Substitutions in a Nanobody Directed at PqqD

The target was bacterial coenzyme PQQ synthesis protein D (PqqD): MNLNQTVIFVETVFAQKVDGEMVLLDMESENYFGLDEVGTAIWQAMQEYGTLQEVFNALLEQYAVEEEVLKKDLSDFVDKLVESGLVEVKEN

The starting binder was a nanobody: QVQLQESGGGLVQPGGSLRLSCAASGFTFSDYFMSWVRQAPGEGREWVSVISPSGGSSYYVDSVKGRFTIARDNVKNTLYLLMDSLKSDDTAVYYCAKIPKLDRDGGSNYWGQGTQVTVSS

Co-folded model of the target and the binder:
């Protein structure tokens, strides 16, 4: 993961917030994923901001968390989304 | 080790009702969102409803709102779909699905073999 990257949401993936947590449904691959509270916050920030740098900055301001911990959590989350085919990333 | 076994399908007339059940084992049922998914002949799969781990919140696709009710019993590890006012468009194989957590399970879905619901006059 590179903070200069931008997340591209796959159009066949629907996201629904249920009881404070996100459920992601990929209608094309028929895969389904739940997100915990942290994953939900990251997903929502990615919907609102452009680059991963902007996402990182927004989350850092919103949560009392160490910079290196957030960077690792964000990186791990984005990598899992890419591996699962739920998002793509592009440079710039 | 994850096992989901659907039952309760059958042939029913339009306007009729059915209650689907799904017996779950091999995982901590109460930790997971659960879902019903259906597949009509010649079509892709369509999710129908999802229910939170506690059973306190649920969501439905627009085509079944007000007619279908998802419920769960976390003591018996059983998921239910109560279907009322059935229409011919509801004819499908219905699957019970465990929704994996992206941060825990590696993204693989589990569902059973399904139960056939046929709505025909």
């Amino acid at each position: 993961m590179n903070l200069n990257q931008t997340v591209i949401f796959v159009e066949t993936v629907f996201a629904q917030k249920v009881d404070g947590e996100m459920v992601l449904l990929d209608m094309e691959s028929e895969n389904y994923f739940g997100l915990d509270e942290v994953g939900t916050a990251i997903w929502q920030a990615m919907q609102e901001y452009g680059t991963l740098q902007e996402v990182f900055n927004a989350l850092l301001e919103q949560y009392a968390v160490e910079e290196e911990v957030l960077k690792k959590d964000l990186s791990d989350f984005v990598d899992k989304l890419v591996e699962s085919g739920l998002v793509e990333v592009k440079e710039n | 080790q994850v096992q989901l076994q659907e039952s309760g399908g059958g042939l029913v007339q339009p306007g009729g009702s059915l209650r689907l059940s799904c017996a779950a084992s091999g995982f901590t049922f109460s930790d997971y969102f659960m879902s019903w998914v259906r597949q009509a002949p010649g079509e892709g799969r369509e999710w129908v409803s999802v229910i939170s781990p506690s059973g306190g919140s649920s969501y439905y696709v627009d085509s079944v709102k007000g007619r279908f009710t998802i419920a769960r019993d976390n003591v018996k590890n059983t998921l239910y779909l109560l279907m009322d006012s059935l229409k011919s468009d509801d004819t499908a194989v219905y699957y019970c699905a465990k929704i994996p957590k992206l941060d825990r399970d590696g993204g693989s879905n589990y569902w059973g073999q399904g139960t056939q619901v046929t709505v025909s006059s």

The site lay mostly on strands of PqqD, where V18, V23, L25, Y32 and F33 offered nonpolar surface among the acidic residues D19, E21, E30 and D36. A helix bearing F77, K80 and L81 adjoined it. In the starting design, the nanobody's CDR1 and CDR2 faced target residues from Q16 to V23, CDR3 ran along E30 to D36, and several framework side chains gathered around target E30 and Y32.

Numbering is sequential along each chain and follows no antibody scheme. Each step was applied to the baseline, meaning the best design up to that point. All structures and changes in binding were computed by a predictive model, and none was measured in the laboratory.

1. Y59L, in CDR2, was predicted to be beneficial and entered the baseline. The tyrosine had rested against target Q16 and V18, whereas the smaller leucine touched only Q16. Elsewhere, binder S52 gained a hydrogen bond to target D19, and binder P100 lost its packing with target Y32. A less bulky side chain may have let CDR2 settle differently against the target.

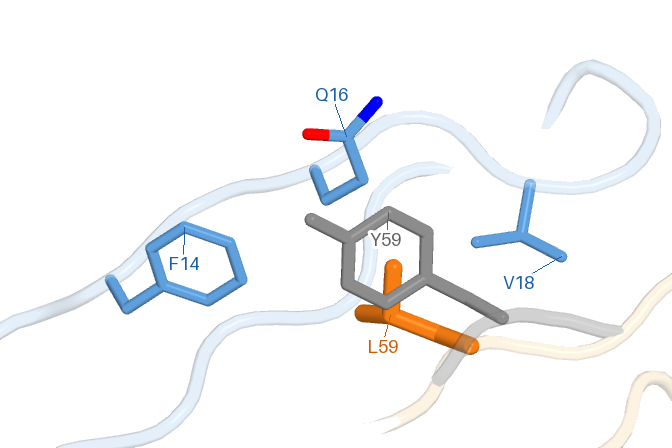
Y59L beside target F14, Q16 and V18, with the old side chain in gray, the new one in orange and target residues in blue. Dashes in these pictures mark polar contacts in a single prediction; the text follows the consensus of the predictions, so the two can differ.

2. L59V, at the same position, gave a predicted loss, so leucine stayed. Leucine had reached target Q16, but the valine design could not be placed on the target with confidence, leaving no new contacts to compare. Valine is shorter and branches close to the backbone, so it may have lacked the necessary reach.

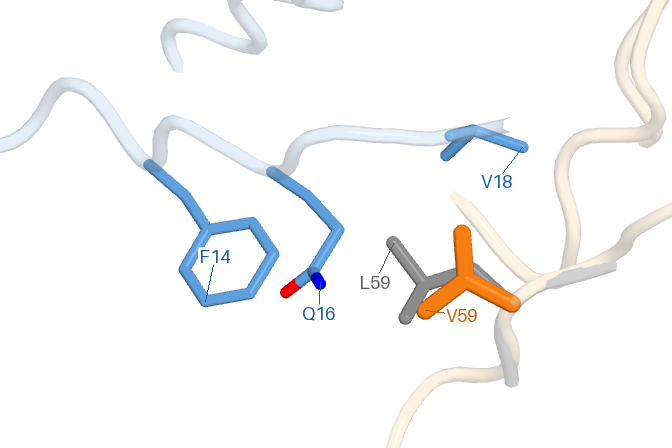
L59V with target F14, Q16 and V18.

3. With D103T, in CDR3, predicted affinity fell, and the substitution was dropped. The aspartate sat near the like charge of target D36, yet it also lay against L35, D36 and F77 and hydrogen-bonded to the backbone of D36 and G39. Threonine kept only the F77 contact, and binder N109 lost its hydrogen bond to the backbone of target Y32. Those interactions apparently outweighed any relief from charge repulsion.

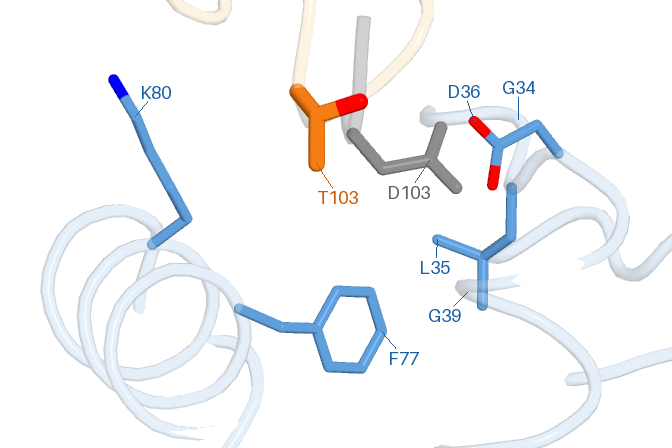
D103T among target L35, D36, G39, F77 and K80.

4. L59Y in CDR2 and G107L in CDR3 together were predicted to be strongly deleterious, and neither was kept. In the baseline, L59 met target Q16 and G107 only grazed target F33. The variant gave no reliable model of the complex. Restoring tyrosine reversed step 1, and replacing glycine may have restricted or crowded CDR3, but their shares of the loss could not be separated.

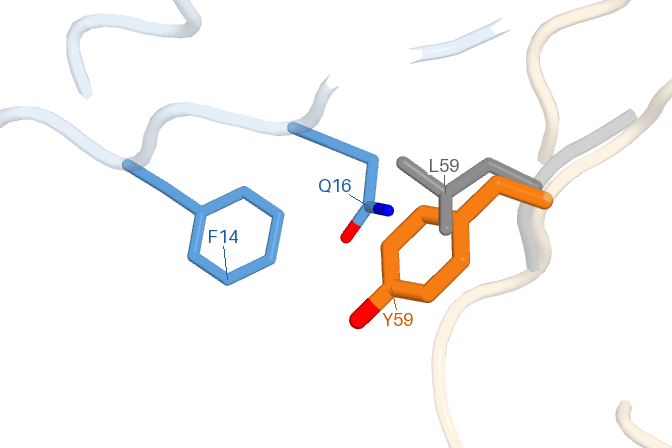
L59Y with target F14 and Q16.

5. N109Q, in CDR3, was predicted to boost binding and was carried forward. Both amides lay against target N31 and hydrogen-bonded to the backbone of target Y32, while the asparagine's hydrogen bond to N31 disappeared. The contacts therefore did not explain the gain. One possibility is that glutamine's extra methylene let it reach the target backbone with less strain.

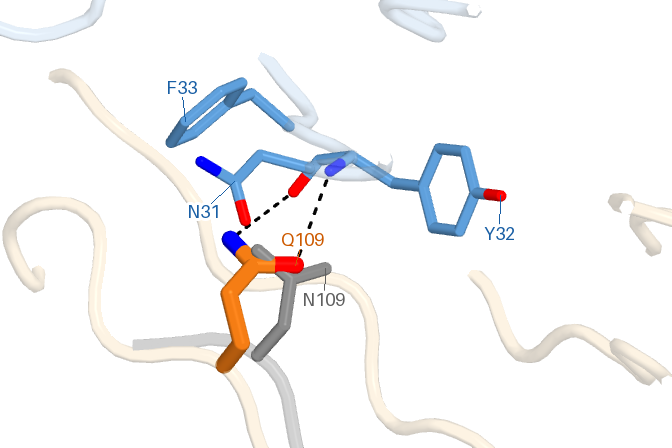
N109Q alongside target N31, Y32 and F33.

6. Predicted affinity rose with P100M, in CDR3, and methionine joined the baseline. Proline had made a backbone hydrogen bond with target G34. Methionine kept it, added another with target Y32, and nestled against N31, Y32 and F33. Proline has no backbone NH to donate, so its replacement probably let CDR3 pair more fully with the target strand. Other contacts shifted as well: binder L102 reached target F77 and Q109 gained a backbone hydrogen bond to target N31, while binder W47 and S52 lost hydrogen bonds to target Y32 and D19, respectively.

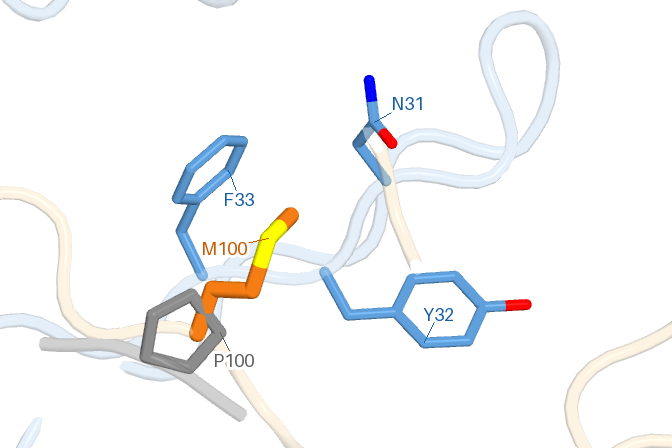
P100M alongside target N31, Y32 and F33.

7. F33L, in the binder's CDR1, was predicted to be neutral, and the baseline stood. The phenylalanine had covered target V18, E21 and V23, whereas leucine met only V18. The broader reach of the aromatic ring thus seemed to add little in this setting.

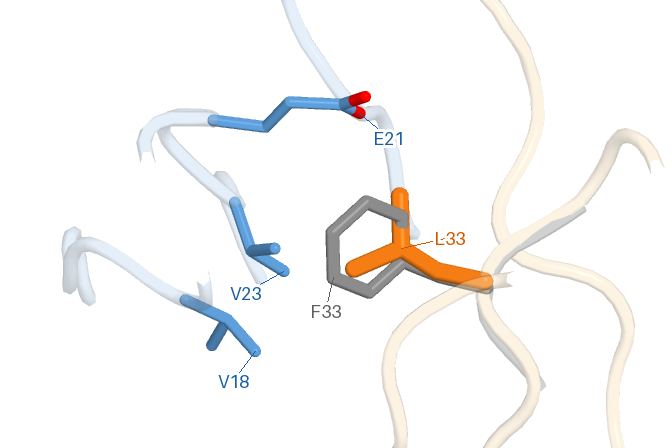
Binder F33L facing target V18, E21 and V23.

8. A97S, at the base of CDR3, left predicted affinity about the same and was not adopted. The alanine methyl had touched target Y32, and the more polar serine made no persistent contact with the target. This small contact was probably dispensable because larger binder side chains also surrounded Y32.

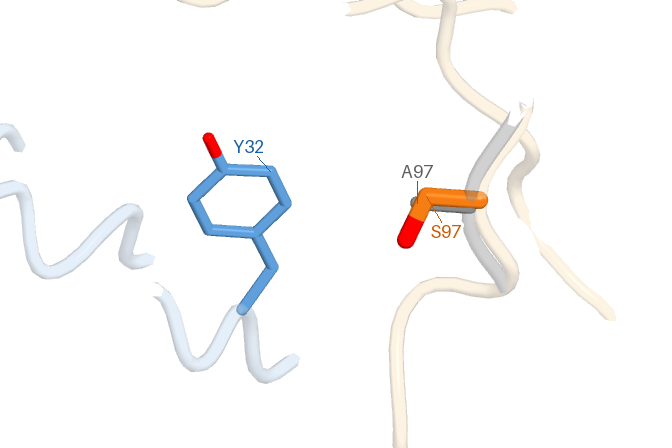
A97S near target Y32.

9. I99V, in CDR3, was predicted to diminish binding, so isoleucine remained. Isoleucine had spanned target V23, Y32 and F33. Valine, shorter by one carbon, retained the aromatic partners but no longer reached V23. Even this conservative substitution seems to have left a nonpolar space underfilled.

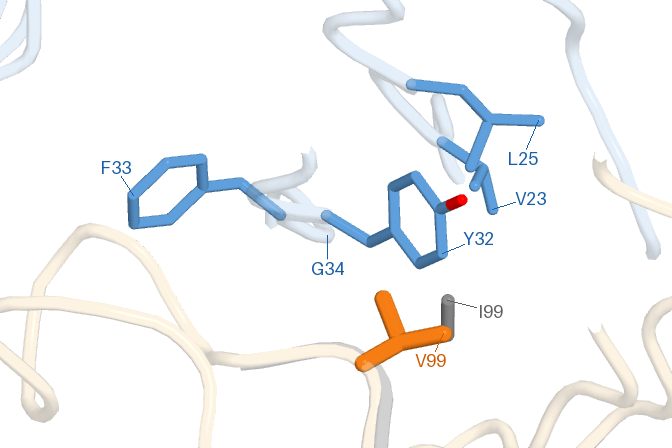
I99V among target V23, L25, Y32 and F33.

10. Combining S52K in CDR2 with I99V produced a predicted loss, and the pair was discarded. Serine had rested against target D19. Lysine formed a salt bridge with D19, hydrogen-bonded to its backbone and touched target V18. Valine again fell short of target V23, however, and binder L102 lost its backbone hydrogen bond with target G34. Since I99V alone was unfavorable, lysine could not be blamed, but its new interactions did not rescue the design.

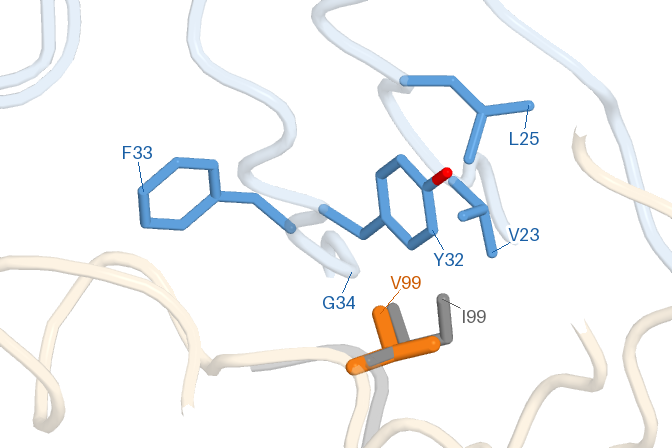
I99V, one substitution of the pair, with target V23, L25, Y32 and F33.

11. S52I in CDR2 and K101R in CDR3 together decreased predicted affinity, leaving the baseline unchanged. Isoleucine kept the contact with target D19 and added V18. Position 101 remained peripheral, with lysine brushing target F33 and G34 and arginine only G34. Meanwhile, binder S57 parted from target D19 and I99 from target V23. Extra bulk at 52 may have displaced neighboring contacts, although neither substitution was tested alone.

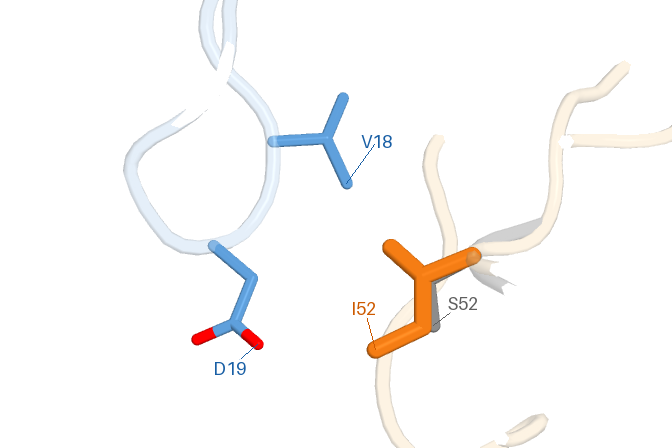
S52I beside target V18 and D19.

12. S57P in CDR2 with M100L in CDR3 was predicted to be neutral, and neither was retained. Proline touched target D19 as serine had. Leucine preserved the backbone hydrogen bonds with target Y32 and G34 and the packing against F33, but gave up methionine's packing against N31 and Y32. Unless the two substitutions offset each other, this suggested that backbone pairing mattered more at 100 than the exact nonpolar side chain.

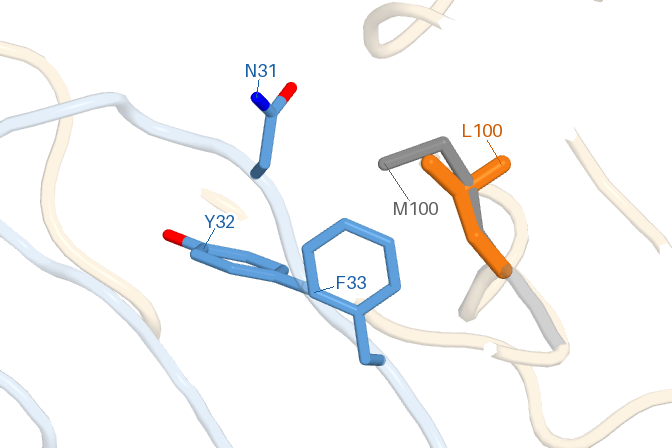
M100L alongside target N31, Y32 and F33.

13. The reversion Q109N brought a large predicted loss, and glutamine stayed. Asparagine still hydrogen-bonded to the backbone of target Y32, but it leaned on Y32 and lost glutamine's contacts with N31. Binder M100 also lost its N31 contact and its backbone bond with Y32, and L102 left target F77. New hydrogen bonds from binder S52 and S54 to target D19, and a salt bridge from R104 to target D36, did not compensate. Glutamine appeared to support the wider arrangement of CDR3.

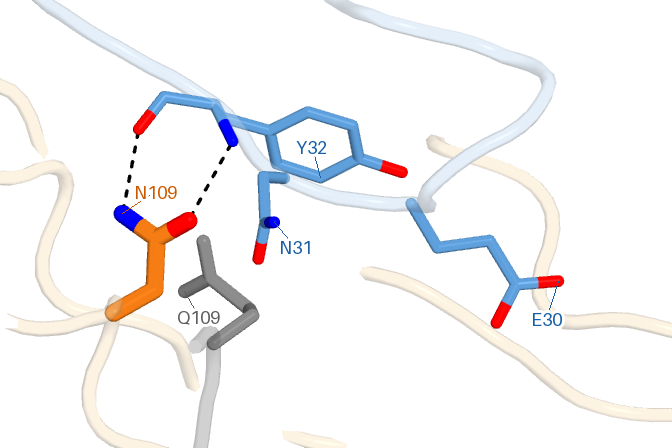
Q109N with target E30, N31 and Y32.

14. With M100N and Q109D, both in CDR3, predicted affinity fell sharply, and both were rejected. Asparagine at 100 kept only the backbone bond with target G34. Aspartate at 109 touched target Y32 but made none of glutamine's hydrogen bonds, and binder W111 lost contact with target E30. An aspartate side chain cannot donate to a backbone carbonyl, and its charge may have been unwelcome near E30. Lost packing at 100 could also have contributed.

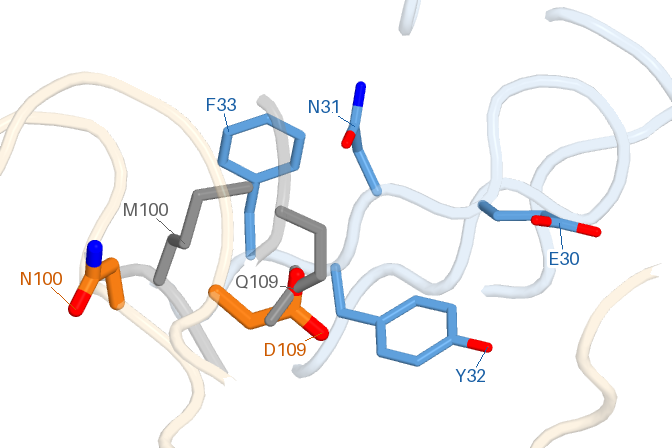
M100N and Q109D along target E30, N31, Y32 and F33.

15. L102I, in CDR3, made no appreciable difference to predicted binding, so leucine was retained. Isoleucine maintained the backbone bond with target G34 and the packing against F33, L35 and L81, while losing F77 and K80. The shared contacts were probably the important ones, and either isomer could supply them.

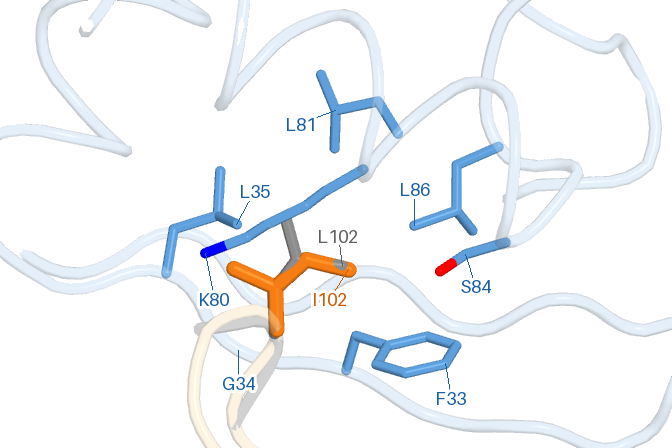
L102I among target F33, G34, L35, K80 and L81.

16. F33L in CDR1 together with P53K in CDR2 gave a predicted gain, and both entered the baseline. Leucine again kept target V18 while giving up E21 and V23. Proline at 53 had made no lasting contact, whereas lysine formed a salt bridge with target E21. Because F33L alone had been neutral on the same baseline in step 7, the lysine was the likely source of the gain. Whether it needed the smaller leucine to gain access to E21 was not tested.

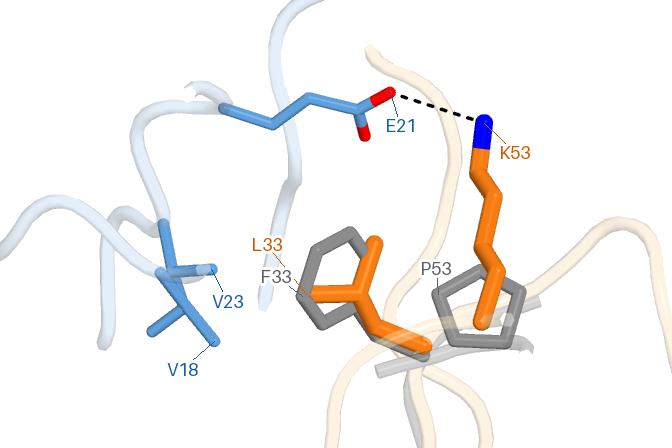
Binder F33L and P53K facing target V18, E21 and V23.

17. S58A, in CDR2, was predicted to be neutral and was left out. Neither serine nor alanine made a consistent contact with PqqD, so removing the hydroxyl presumably changed little at the interface.

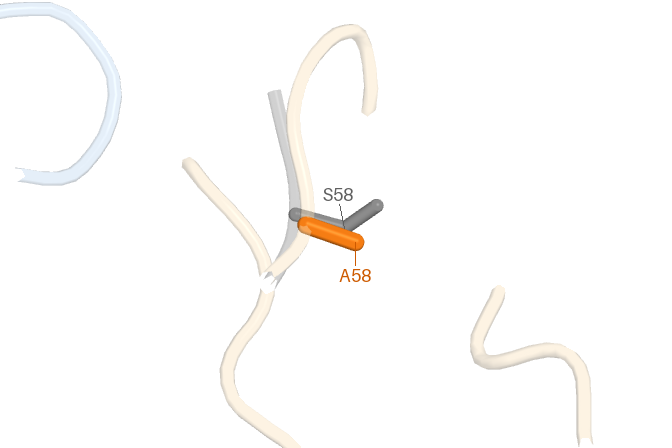
S58A, with no target residue close enough to be drawn.

The best design was the baseline established in step 16, carrying F33L, P53K, Y59L, P100M and N109Q: QVQLQESGGGLVQPGGSLRLSCAASGFTFSDYLMSWVRQAPGEGREWVSVISKSGGSSLYVDSVKGRFTIARDNVKNTLYLLMDSLKSDDTAVYYCAKIMKLDRDGGSQYWGQGTQVTVSS

Its predicted binding was far better than that of the starting nanobody, and its interface was modelled with confidence.

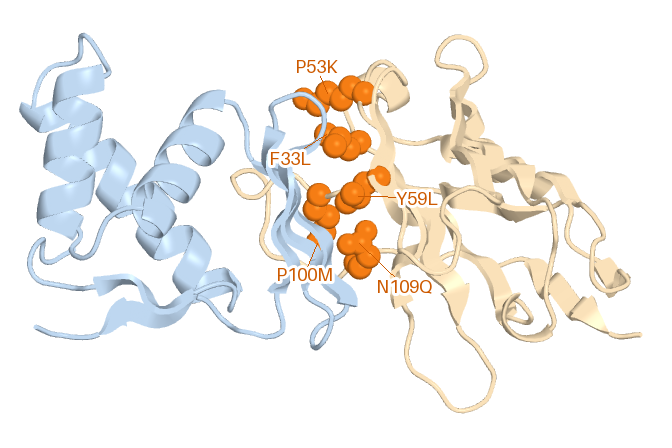
The whole final complex, with the target in pale blue, the binder in pale orange and the side chains that differ from the start as orange spheres.

The predictions favored a binder whose CDR3 paired with the target strand from N31 to G34 and placed nonpolar side chains around it. Position 99 did better with isoleucine, long enough to reach target V23. Position 100 suited methionine, and apparently leucine, both offering a backbone NH and nonpolar packing. Position 102 accepted leucine or isoleucine against target F33, L35 and L81. Glutamine was preferred at 109, and aspartate was preferred to threonine at 103 despite the nearby target D36. Framework V37, R45, W47 and W111 completed the contacts around target E30 and Y32, though they were never varied.

In CDR1 and CDR2, the predictions favored leucine at 59 and a lysine at 53 paired with target E21, alongside leucine at 33 against target V18. They argued against shortening positions 59, 99 or 109 from their final residues, against proline at 100, and against combining asparagine at 100 with aspartate at 109. Larger residues at 52 and leucine at 107 appeared only in unfavorable pairs, so their own effects remained uncertain. Extra polar contacts with target D19 or D36 did not make up for lost packing and backbone pairing in CDR3.